# Side-chain swaps in a nanobody against acylphosphatase

Target, acylphosphatase: MSEQTEDRRRAHVFVTGRVQGVFFRATTRDRAEAVGVDGWVRNLEDGRVEAVFEGTDEQVTEMVEFCHEGSPAASVEAVEVEREPPEGLSGFDVRR

Starting nanobody (both chains numbered sequentially, without an antibody numbering scheme): EVQLVESGGGLVQAGGSLRLSCVASGITLDDRQLAWYRQPPGNERDWVATILDDDTAYADSVKGRFTVSRDNAKNTLYLQMNSLEPEDTATYYCWDFRNRIWGQGTLVTVSS

Computed backbone of the complex, before any changes:
């Protein structure tokens, strides 16, 4: 077994609510950088926010918990989470 | 060392105005998400306002009365508070989302 991948997890997340135009993506990036998680976040045309988090189980769990809170101006109604095999992402991006 | 220093608090009568300042050092305010929070006596910190670039957002309780702004040349975040009410009495803090640091706070007391 490889030490480099034994604790790496990936969560694919969809956030529903008043979550666009409320600094959600910027707040997610700032939190991801503080936690040390890799991934990305973007707005979907249907009004949801989509994100991917890769890191240790603890890091990913913390980011999923953050998504239930969101940015201060957000009103989160639902968070859908799918676990996926890691892709080896590096850094955290805000996507269009 | 990154520091945020709030000032401008004081005693003001209901209906009055105050302008708070938050001077940053060790960082620049360009492209930075910054916020004001307040802590009423005996209560938790509540979000007041956020600014990122030219975009702003406000808590419902302060919309139309408070305005957040910044002056990048002076490395200063401002909170203009108008039509103050006794419920606005609190210690006001600025917050930097990126470094996750608070200032020391400045006390605002609104008398009836």
């Amino acid at each position: 077994m490889s030490e480099q991948t034994e604790d790496r997890r990936r969560a694919h997340v969809f956030v529903t609510g008043r979550v666009q135009g409320v600094f959600f993506r910027a707040t997610t990036r700032d939190r991801a950088e503080a936690v040390g998680v890799d991934g990305w976040v973007r707005n979907l045309e249907d009004g949801r926010v989509e994100a991917v988090f890769e890191g240790t189980d603890e890091q990913v769990t913390e980011m999923v918990e953050f998504c239930h809170e969101g940015s201060p101006a957000a009103s989160v109604e639902a968070v859908e989470v799918e676990r996926e095999p890691p892709e080896g992402l590096s850094g955290f991006d805000v996507r269009r | 060392e990154v520091q945020l220093v709030e000032s401008g608090g004081g005693l003001v009568q209901a209906g009055g105005s105050l302008r708070l300042s938050c001077v940053a050092s060790g960082i620049t305010l360009d492209d930075r998400q910054l916020a004001w929070y307040r802590q009423p006596p005996g209560n938790e910190r509540d979000w007041v306002a956020t600014i990122l670039d030219d975009d702003t957002a406000y808590a419902d309780s302060v919309k139309g009365r408070f305005t957040v702004s910044r002056d990048n040349a002076k490395n200063t975040l401002y909170l203009q508070m108008n039509s103050l009410e006794p419920e606005d009495t609190a210690t006001y803090y600025c917050w930097d989302f990126r470094n996750r640091i608070w200032g020391q706070g400045t006390l605002v007391t609104v008398s009836s």

All structures and binding effects here came from a predictive model, not from laboratory measurement.

## Trial 1: leucine 52 to isoleucine

The starting nanobody served as the first reference. Its Leu52, in the CDR2 loop, rested against target Phe23. When it came to isoleucine here, predicted binding got worse. Ile52 still met Phe23, but binder Ala57 lost touch with that ring. Branching nearer the backbone may have disturbed the loop's fit.

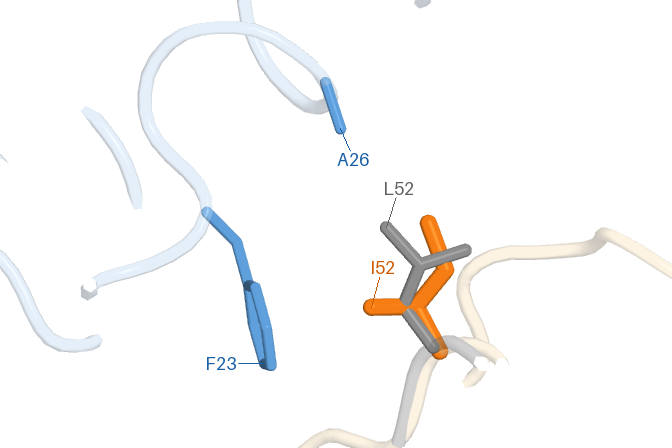
Leucine 52 to isoleucine beside target Phe23 and Ala26, with the old side chain gray, the new one orange and target residues blue. Here and below, any dashes link polar atoms that lie close in one sampled model; the text goes by what most predictions agree on, which may be fewer bonds.

## Trial 2: leucine 52 to isoleucine, aspartate 55 to serine, threonine 56 to isoleucine, arginine 98 to glycine

Binder Leu52 and Asp55 lay against target Phe23, which Thr56 only grazed. Arg98, in CDR3, sat near the similarly charged target Arg29. The computed binding call was much weaker than the reference. No reliable pose emerged, and blame could not be divided among the swaps.

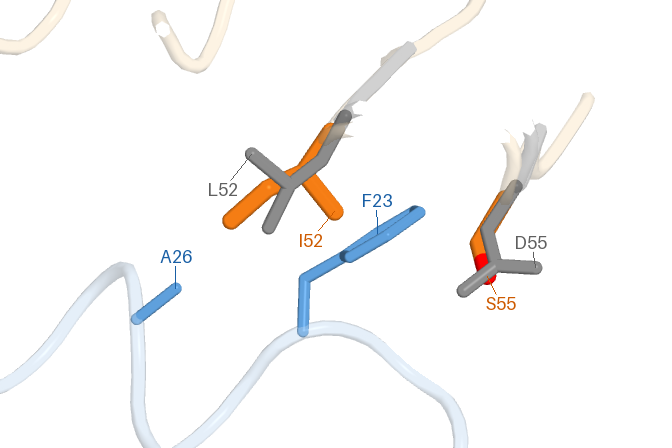
Leucine 52 to isoleucine and aspartate 55 to serine, overlaid on the reference pose near target Phe23 and Ala26.

## Trial 3: leucine 52 to phenylalanine, arginine 100 to phenylalanine

Binder Leu52 touched target Phe23, while Arg100, in CDR3, faced the positive charge of target Arg31. Relative to the reference, predicted binding deteriorated sharply. The model could not place the nanobody with confidence; either new ring might have been hard to accommodate.

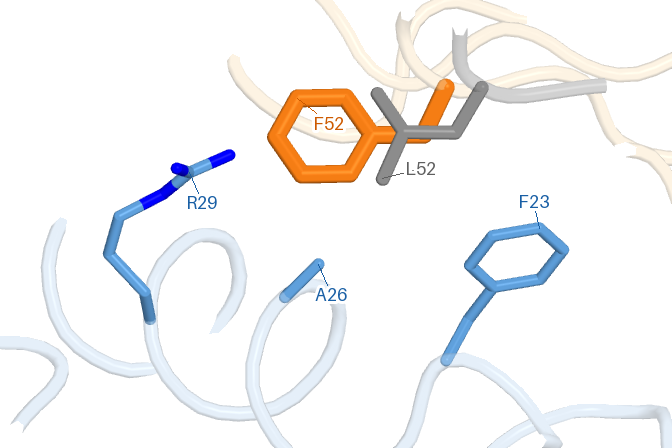
Leucine 52 to phenylalanine near target Phe23, Ala26 and Arg29.

## Trial 4: threonine 50 to isoleucine, leucine 52 to phenylalanine, aspartate 55 to glutamate, phenylalanine 97 to leucine

The three CDR2 residues all bordered target Phe23, and Phe97, in CDR3, lay across target Thr27, Asp30 and Pro72. With these swaps, expected binding got far worse. The pose became uncertain, perhaps because two contact patches were reshaped at once.

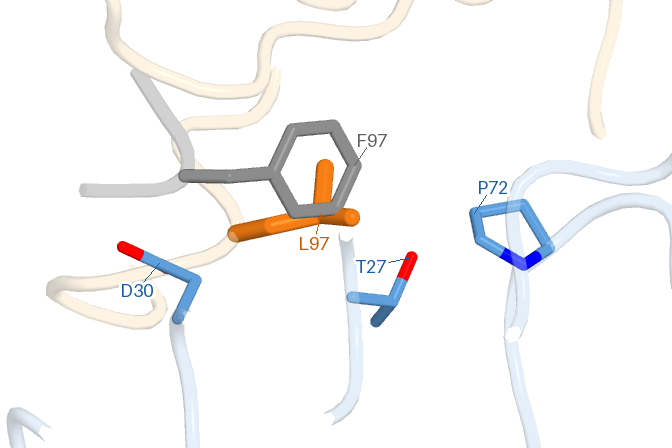
Phenylalanine 97 to leucine near target Thr27, Asp30 and Pro72.

## Trial 5: aspartate 30 to glutamate, arginine 100 to leucine

Binder Asp30, in CDR1, had no lasting target contact, and Arg100 sat near target Arg31. The computed call was improved binding, making this the new reference. Glu30 also stayed clear of the target, while Leu100 settled against target Ala34. Trading charge repulsion for a nonpolar contact plausibly helped, though the swaps were not separated here.

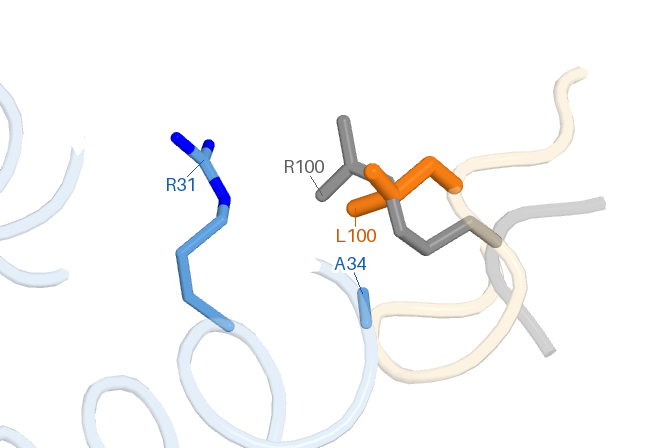
Arginine 100 to leucine beside target Arg31 and Ala34.

## Trial 6: alanine 57 to leucine

Binder Ala57, in CDR2, offered just a methyl group to target Phe23. Relative to the reference, predicted binding improved, and the swap was carried forward. Leu57 reached target Val22 as well as Phe23, and binder Leu100 gained contact with target Arg31. The longer side chain probably buried more of this hydrophobic target loop.

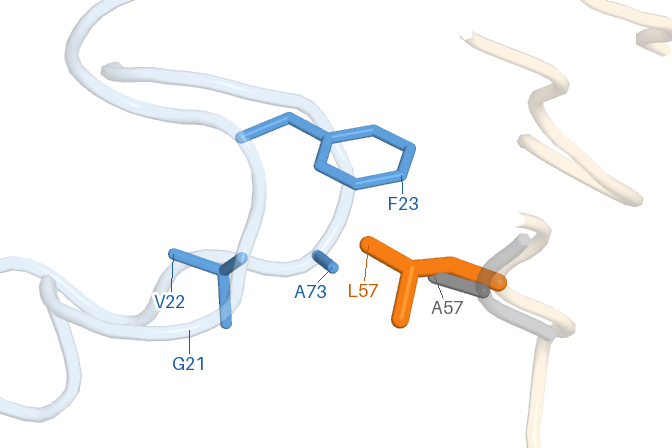
Alanine 57 to leucine among target Gly21, Val22, Phe23 and Ala73.

## Trial 7: phenylalanine 97 to tyrosine, leucine 100 to valine

Binder Phe97 covered target Thr27, Asp30 and Pro72, and Leu100 leaned on target Arg31 and Ala34. As for this pair, modelled binding got much worse. No dependable pose remained. The added hydroxyl may have fitted poorly, or valine may have lacked reach.

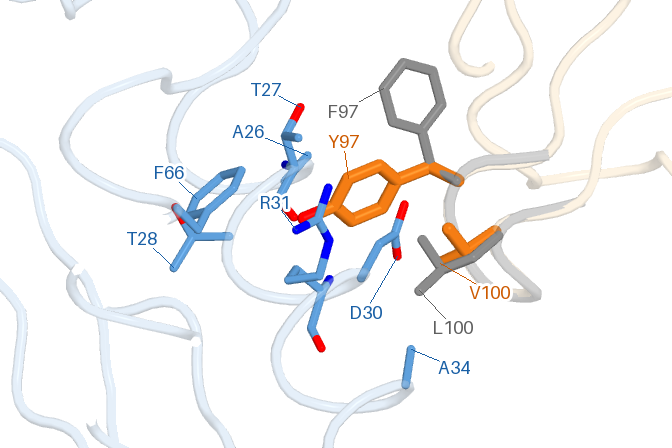
Phenylalanine 97 to tyrosine and leucine 100 to valine, overlaid on the reference pose near target Thr27, Asp30, Arg31 and Ala34.

## Trial 8: leucine 100 to arginine

Binder Leu100 sat against Arg31 and Ala34 on the target helix. The computed call for restoring arginine was greatly weakened binding. Arg100 still touched Arg31, but lost Ala34 and brought like charges together. Both effects probably counted against it in this background.

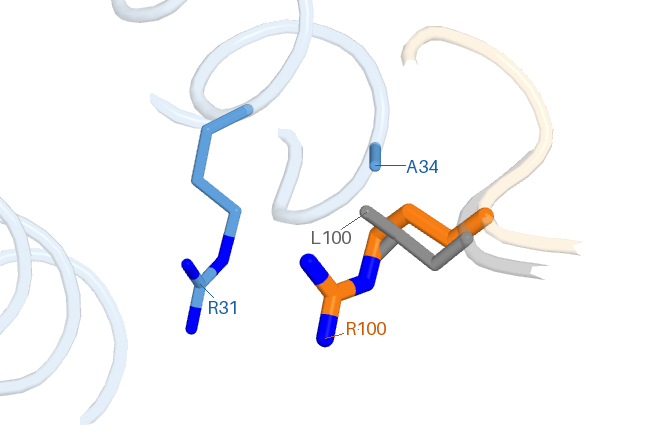
Leucine 100 to arginine beside target Arg31 and Ala34.

## Trial 9: leucine 100 to methionine

The reference again had binder Leu100 on target Arg31 and Ala34. With methionine, predicted binding deteriorated. Met100 kept the same partners, so the contacts did not explain the decline.

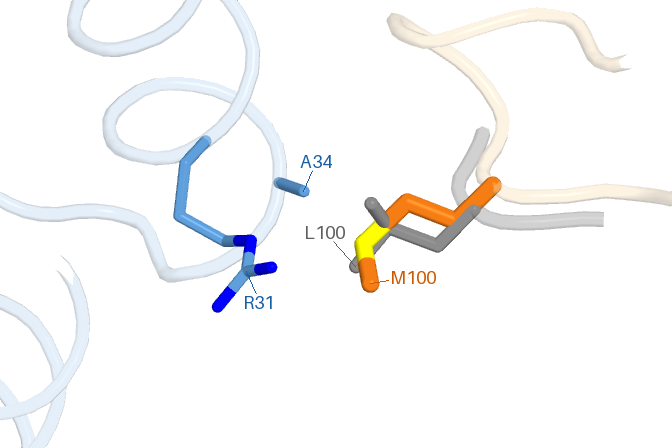
Leucine 100 to methionine beside target Arg31 and Ala34.

## Trial 10: leucine 57 to methionine, leucine 100 to tyrosine

Binder Leu57 touched target Val22 and Phe23; Leu100 touched target Arg31 and Ala34. When both were replaced, expected binding got worse. Met57 extended to target Ala73, while Tyr100 lay against Arg31 and hydrogen-bonded to it but lost Ala34. The new contacts apparently did not offset what the leucines had provided.

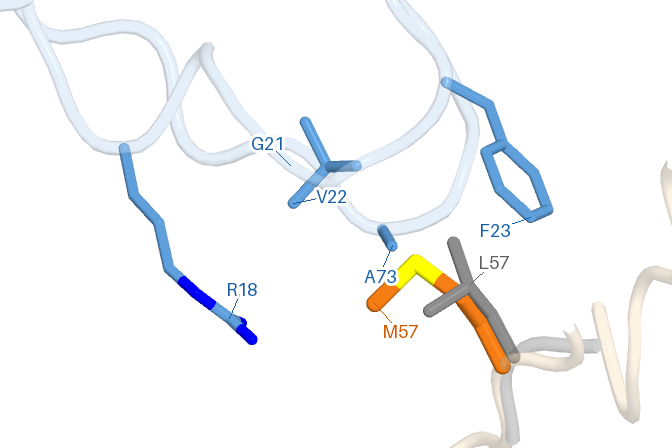
Leucine 57 to methionine near target Val22, Phe23 and Ala73.

## Trial 11: aspartate 31 to glycine, threonine 50 to serine, asparagine 99 to serine, leucine 100 to arginine

Binder Asp31 (CDR1) and Asn99 (CDR3) had no stable target partners. Thr50 met target Phe23, and Leu100 met target Arg31 and Ala34. The computed binding call was an improvement, and all four swaps entered the reference.

Gly31 and Ser99 made no lasting contacts, Ser50 kept Phe23, and Arg100 lay against target Arg31 despite their shared charge. Binder Gln33 gained Phe23 but lost its hydrogen bond to target Asp30. Since arginine alone had been costly in trial 8, the other swaps presumably compensated, perhaps by letting the loops settle differently. None could be credited individually.

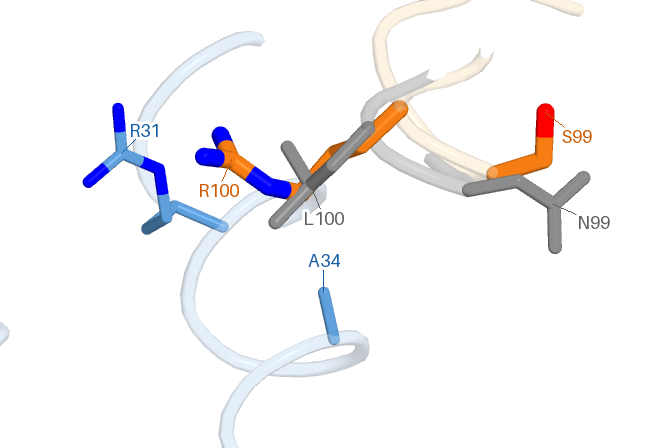
Leucine 100 to arginine and asparagine 99 to serine near target Arg31 and Ala34.

## Trial 12: serine 50 to tryptophan

Binder Ser50 sat against target Phe23. Relative to the new reference, predicted binding deteriorated steeply. The model found no convincing pose, suggesting that a site suited to serine or threonine had no room for an indole ring.

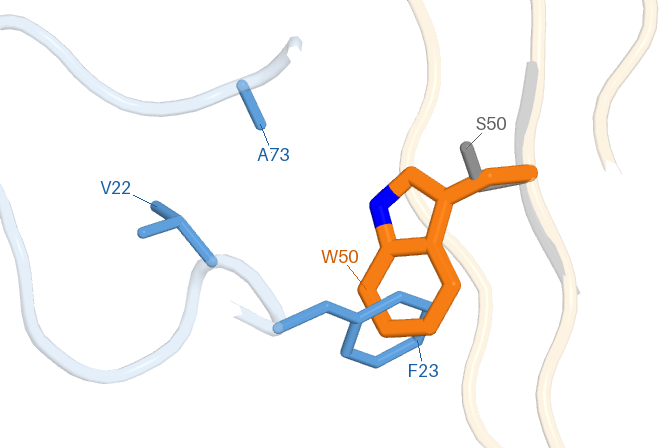
Serine 50 to tryptophan, overlaid on the reference pose near target Val22, Phe23 and Ala73.

## Trial 13: arginine 100 to asparagine

Binder Arg100 lay along target Arg31, close to its charge. When it came to asparagine, modelled binding got far worse. Asn100 held no steady contact, and target Pro72 passed from binder Phe97 to binder Trp95. Removing the repulsion was not enough; the short, polar side chain probably could not replace the lost packing.

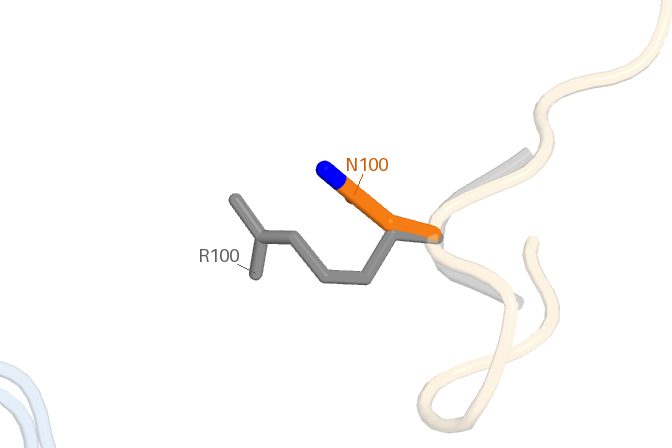
Arginine 100 to asparagine, with the earlier binder overlaid on the new pose and no target residue near enough to draw.

## Trial 14: glutamine 33 to valine

Binder Gln33, in CDR1, touched target Phe23 and hydrogen-bonded to target Thr27. The computed call was weakened binding. Val33 instead met target Ala26 and made a backbone hydrogen bond with target Asp30.

Binder Gly31 gained a backbone hydrogen bond with target Arg29, Arg100 formed a salt bridge with target Glu62, and Arg98 replaced Phe97 against target Asp30. The interface seemed to have shifted without making up for the glutamine's contacts.

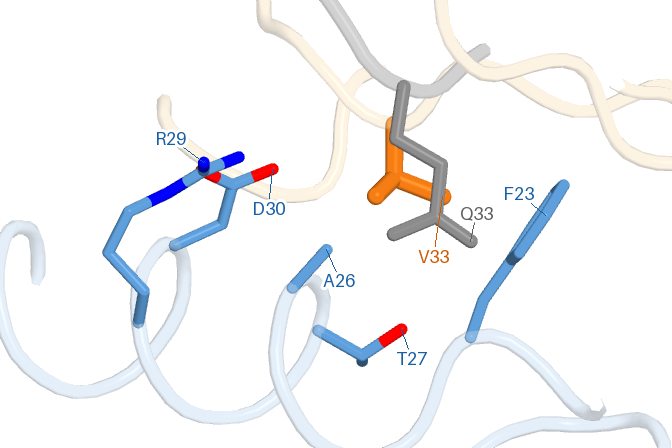
Glutamine 33 to valine near target Phe23, Ala26, Thr27 and Asp30.

## Trial 15: leucine 57 to aspartate, phenylalanine 97 to leucine

Binder Leu57 covered target Val22 and Phe23, and Phe97 spanned target Thr27, Asp30 and Pro72. Against the reference, predicted binding deteriorated greatly. No pose could be trusted. Placing a charge on a hydrophobic patch and removing a broad ring were both plausible causes.

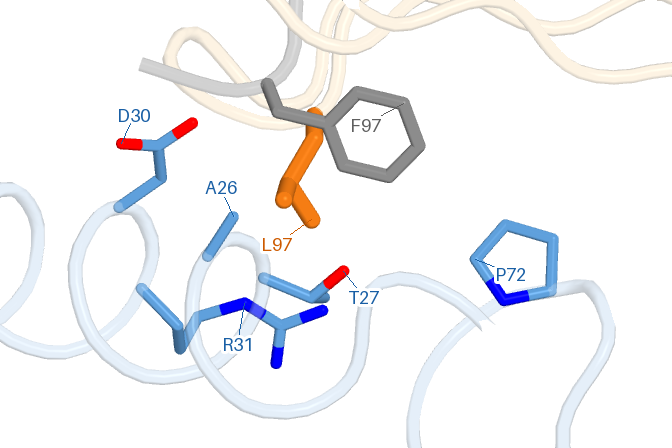
Phenylalanine 97 to leucine near target Thr27, Asp30 and Pro72.

## Trial 16: leucine 52 to glutamate

Binder Leu52 rested on target Phe23. With glutamate in its place, expected binding got worse. Glu52 kept Phe23 and formed a salt bridge with target Arg29, while binder Gln33 regained its hydrogen bond to target Asp30. Leucine's shape and nonpolar surface were probably worth more than these polar gains.

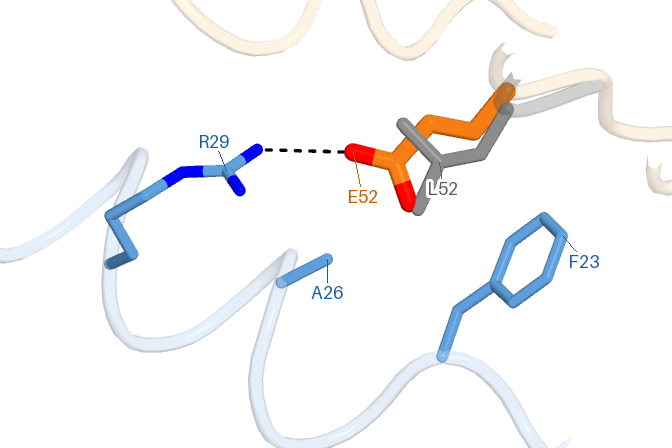
Leucine 52 to glutamate near target Phe23, Ala26 and Arg29.

## Trial 17: serine 50 to tyrosine, isoleucine 51 to leucine

Binder Ser50 contacted target Phe23, which Ile51 merely brushed. The computed call was much weaker binding than the reference. The nanobody's placement became uncertain. Crowding at position 50 would agree with the tryptophan result, although Leu51 might have contributed.

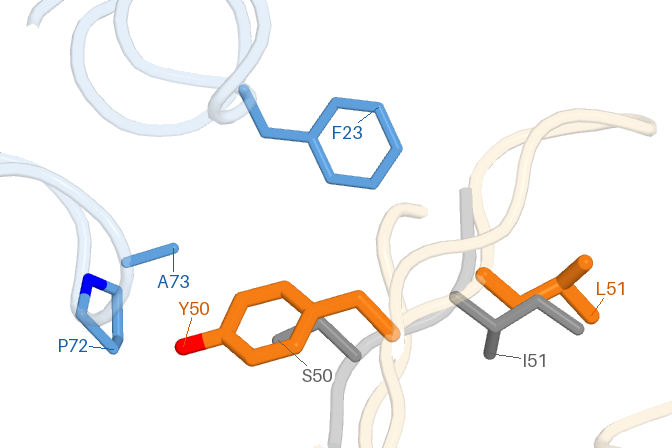
Serine 50 to tyrosine and isoleucine 51 to leucine near target Phe23, Pro72 and Ala73.

## Trial 18: glutamine 33 to phenylalanine, arginine 98 to glutamate

Binder Gln33 engaged target Phe23 and Thr27, and in this reference Arg98 formed a salt bridge with target Glu33. Predicted binding deteriorated markedly. No credible pose was found. Phenylalanine could not supply glutamine's side-chain hydrogen bond, and Glu98 would have faced a like charge, so either might have been responsible.

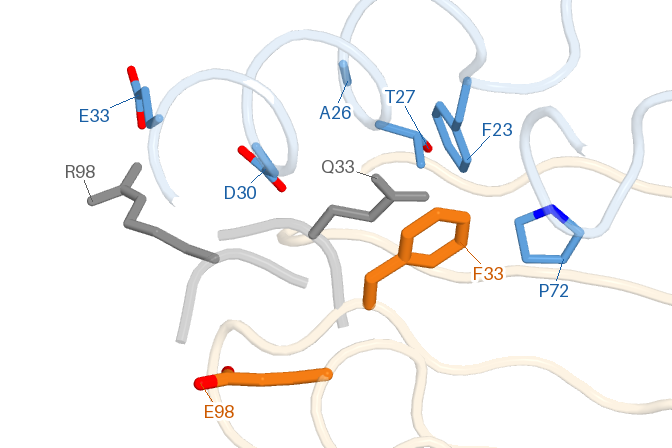
Glutamine 33 to phenylalanine and arginine 98 to glutamate near target Phe23, Thr27, Asp30 and Glu33.

## Trial 19: serine 50 to leucine, leucine 52 to threonine, phenylalanine 97 to tyrosine, arginine 100 to glutamate

Binder Ser50 and Leu52 flanked target Phe23, Phe97 lay over target Thr27, Asp30 and Pro72, and Arg100 touched target Arg31. For this set, modelled binding got far worse. The pose was unresolved, so any attraction between Glu100 and target Arg31 could not be judged.

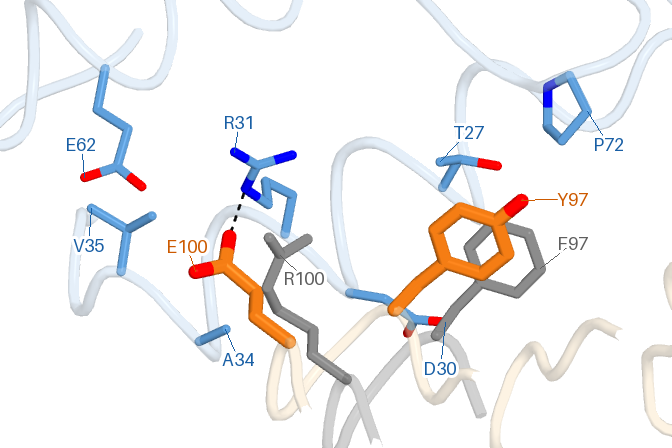
Phenylalanine 97 to tyrosine and arginine 100 to glutamate near target Thr27, Asp30, Arg31 and Pro72.

## The resulting nanobody

The best design came from trial 11, with a confidently modelled interface and far better predicted binding than the start. It carried Glu30, Gly31, Ser50, Leu57 and Ser99, with position 100 back at arginine.

Final sequence: EVQLVESGGGLVQAGGSLRLSCVASGITLEGRQLAWYRQPPGNERDWVASILDDDTLYADSVKGRFTVSRDNAKNTLYLQMNSLEPEDTATYYCWDFRSRIWGQGTLVTVSS

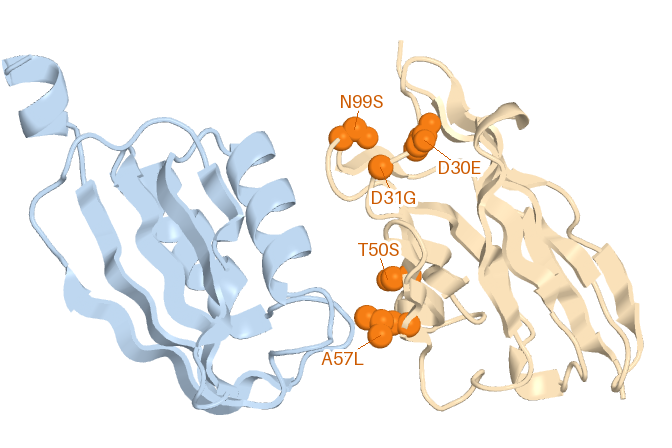
The final complex, with the target pale blue, the nanobody pale orange and side chains differing from the start as orange spheres.

## What the predictions favored against this target

The predictions favored a close fit around target Phe23, supplied by binder positions 33, 50, 52, 55 and 57. Position 50 suited a small side chain, serine or threonine. Leucine beat isoleucine and glutamate at 52, and beat alanine at 57, where it also reached target Val22. Glutamine, hydrogen-bonded to target Thr27, beat valine at 33.

The best design also kept framework Trp47 on target Pro72 and Ala73, Asp55 on target Phe23, Phe97 across target Thr27, Asp30 and Pro72, and Arg98 paired with target Glu33. None was swapped alone, so their individual importance remained uncertain.

Position 100 appeared to need a side chain that could lie against target Arg31, but the choice depended on context. Leucine beat methionine and arginine in one background, while arginine beat asparagine in the final one.

The predictions argued against bulk at 50, a short polar residue at 100, and giving up well-fitting side chains merely to add a salt bridge or hydrogen bond.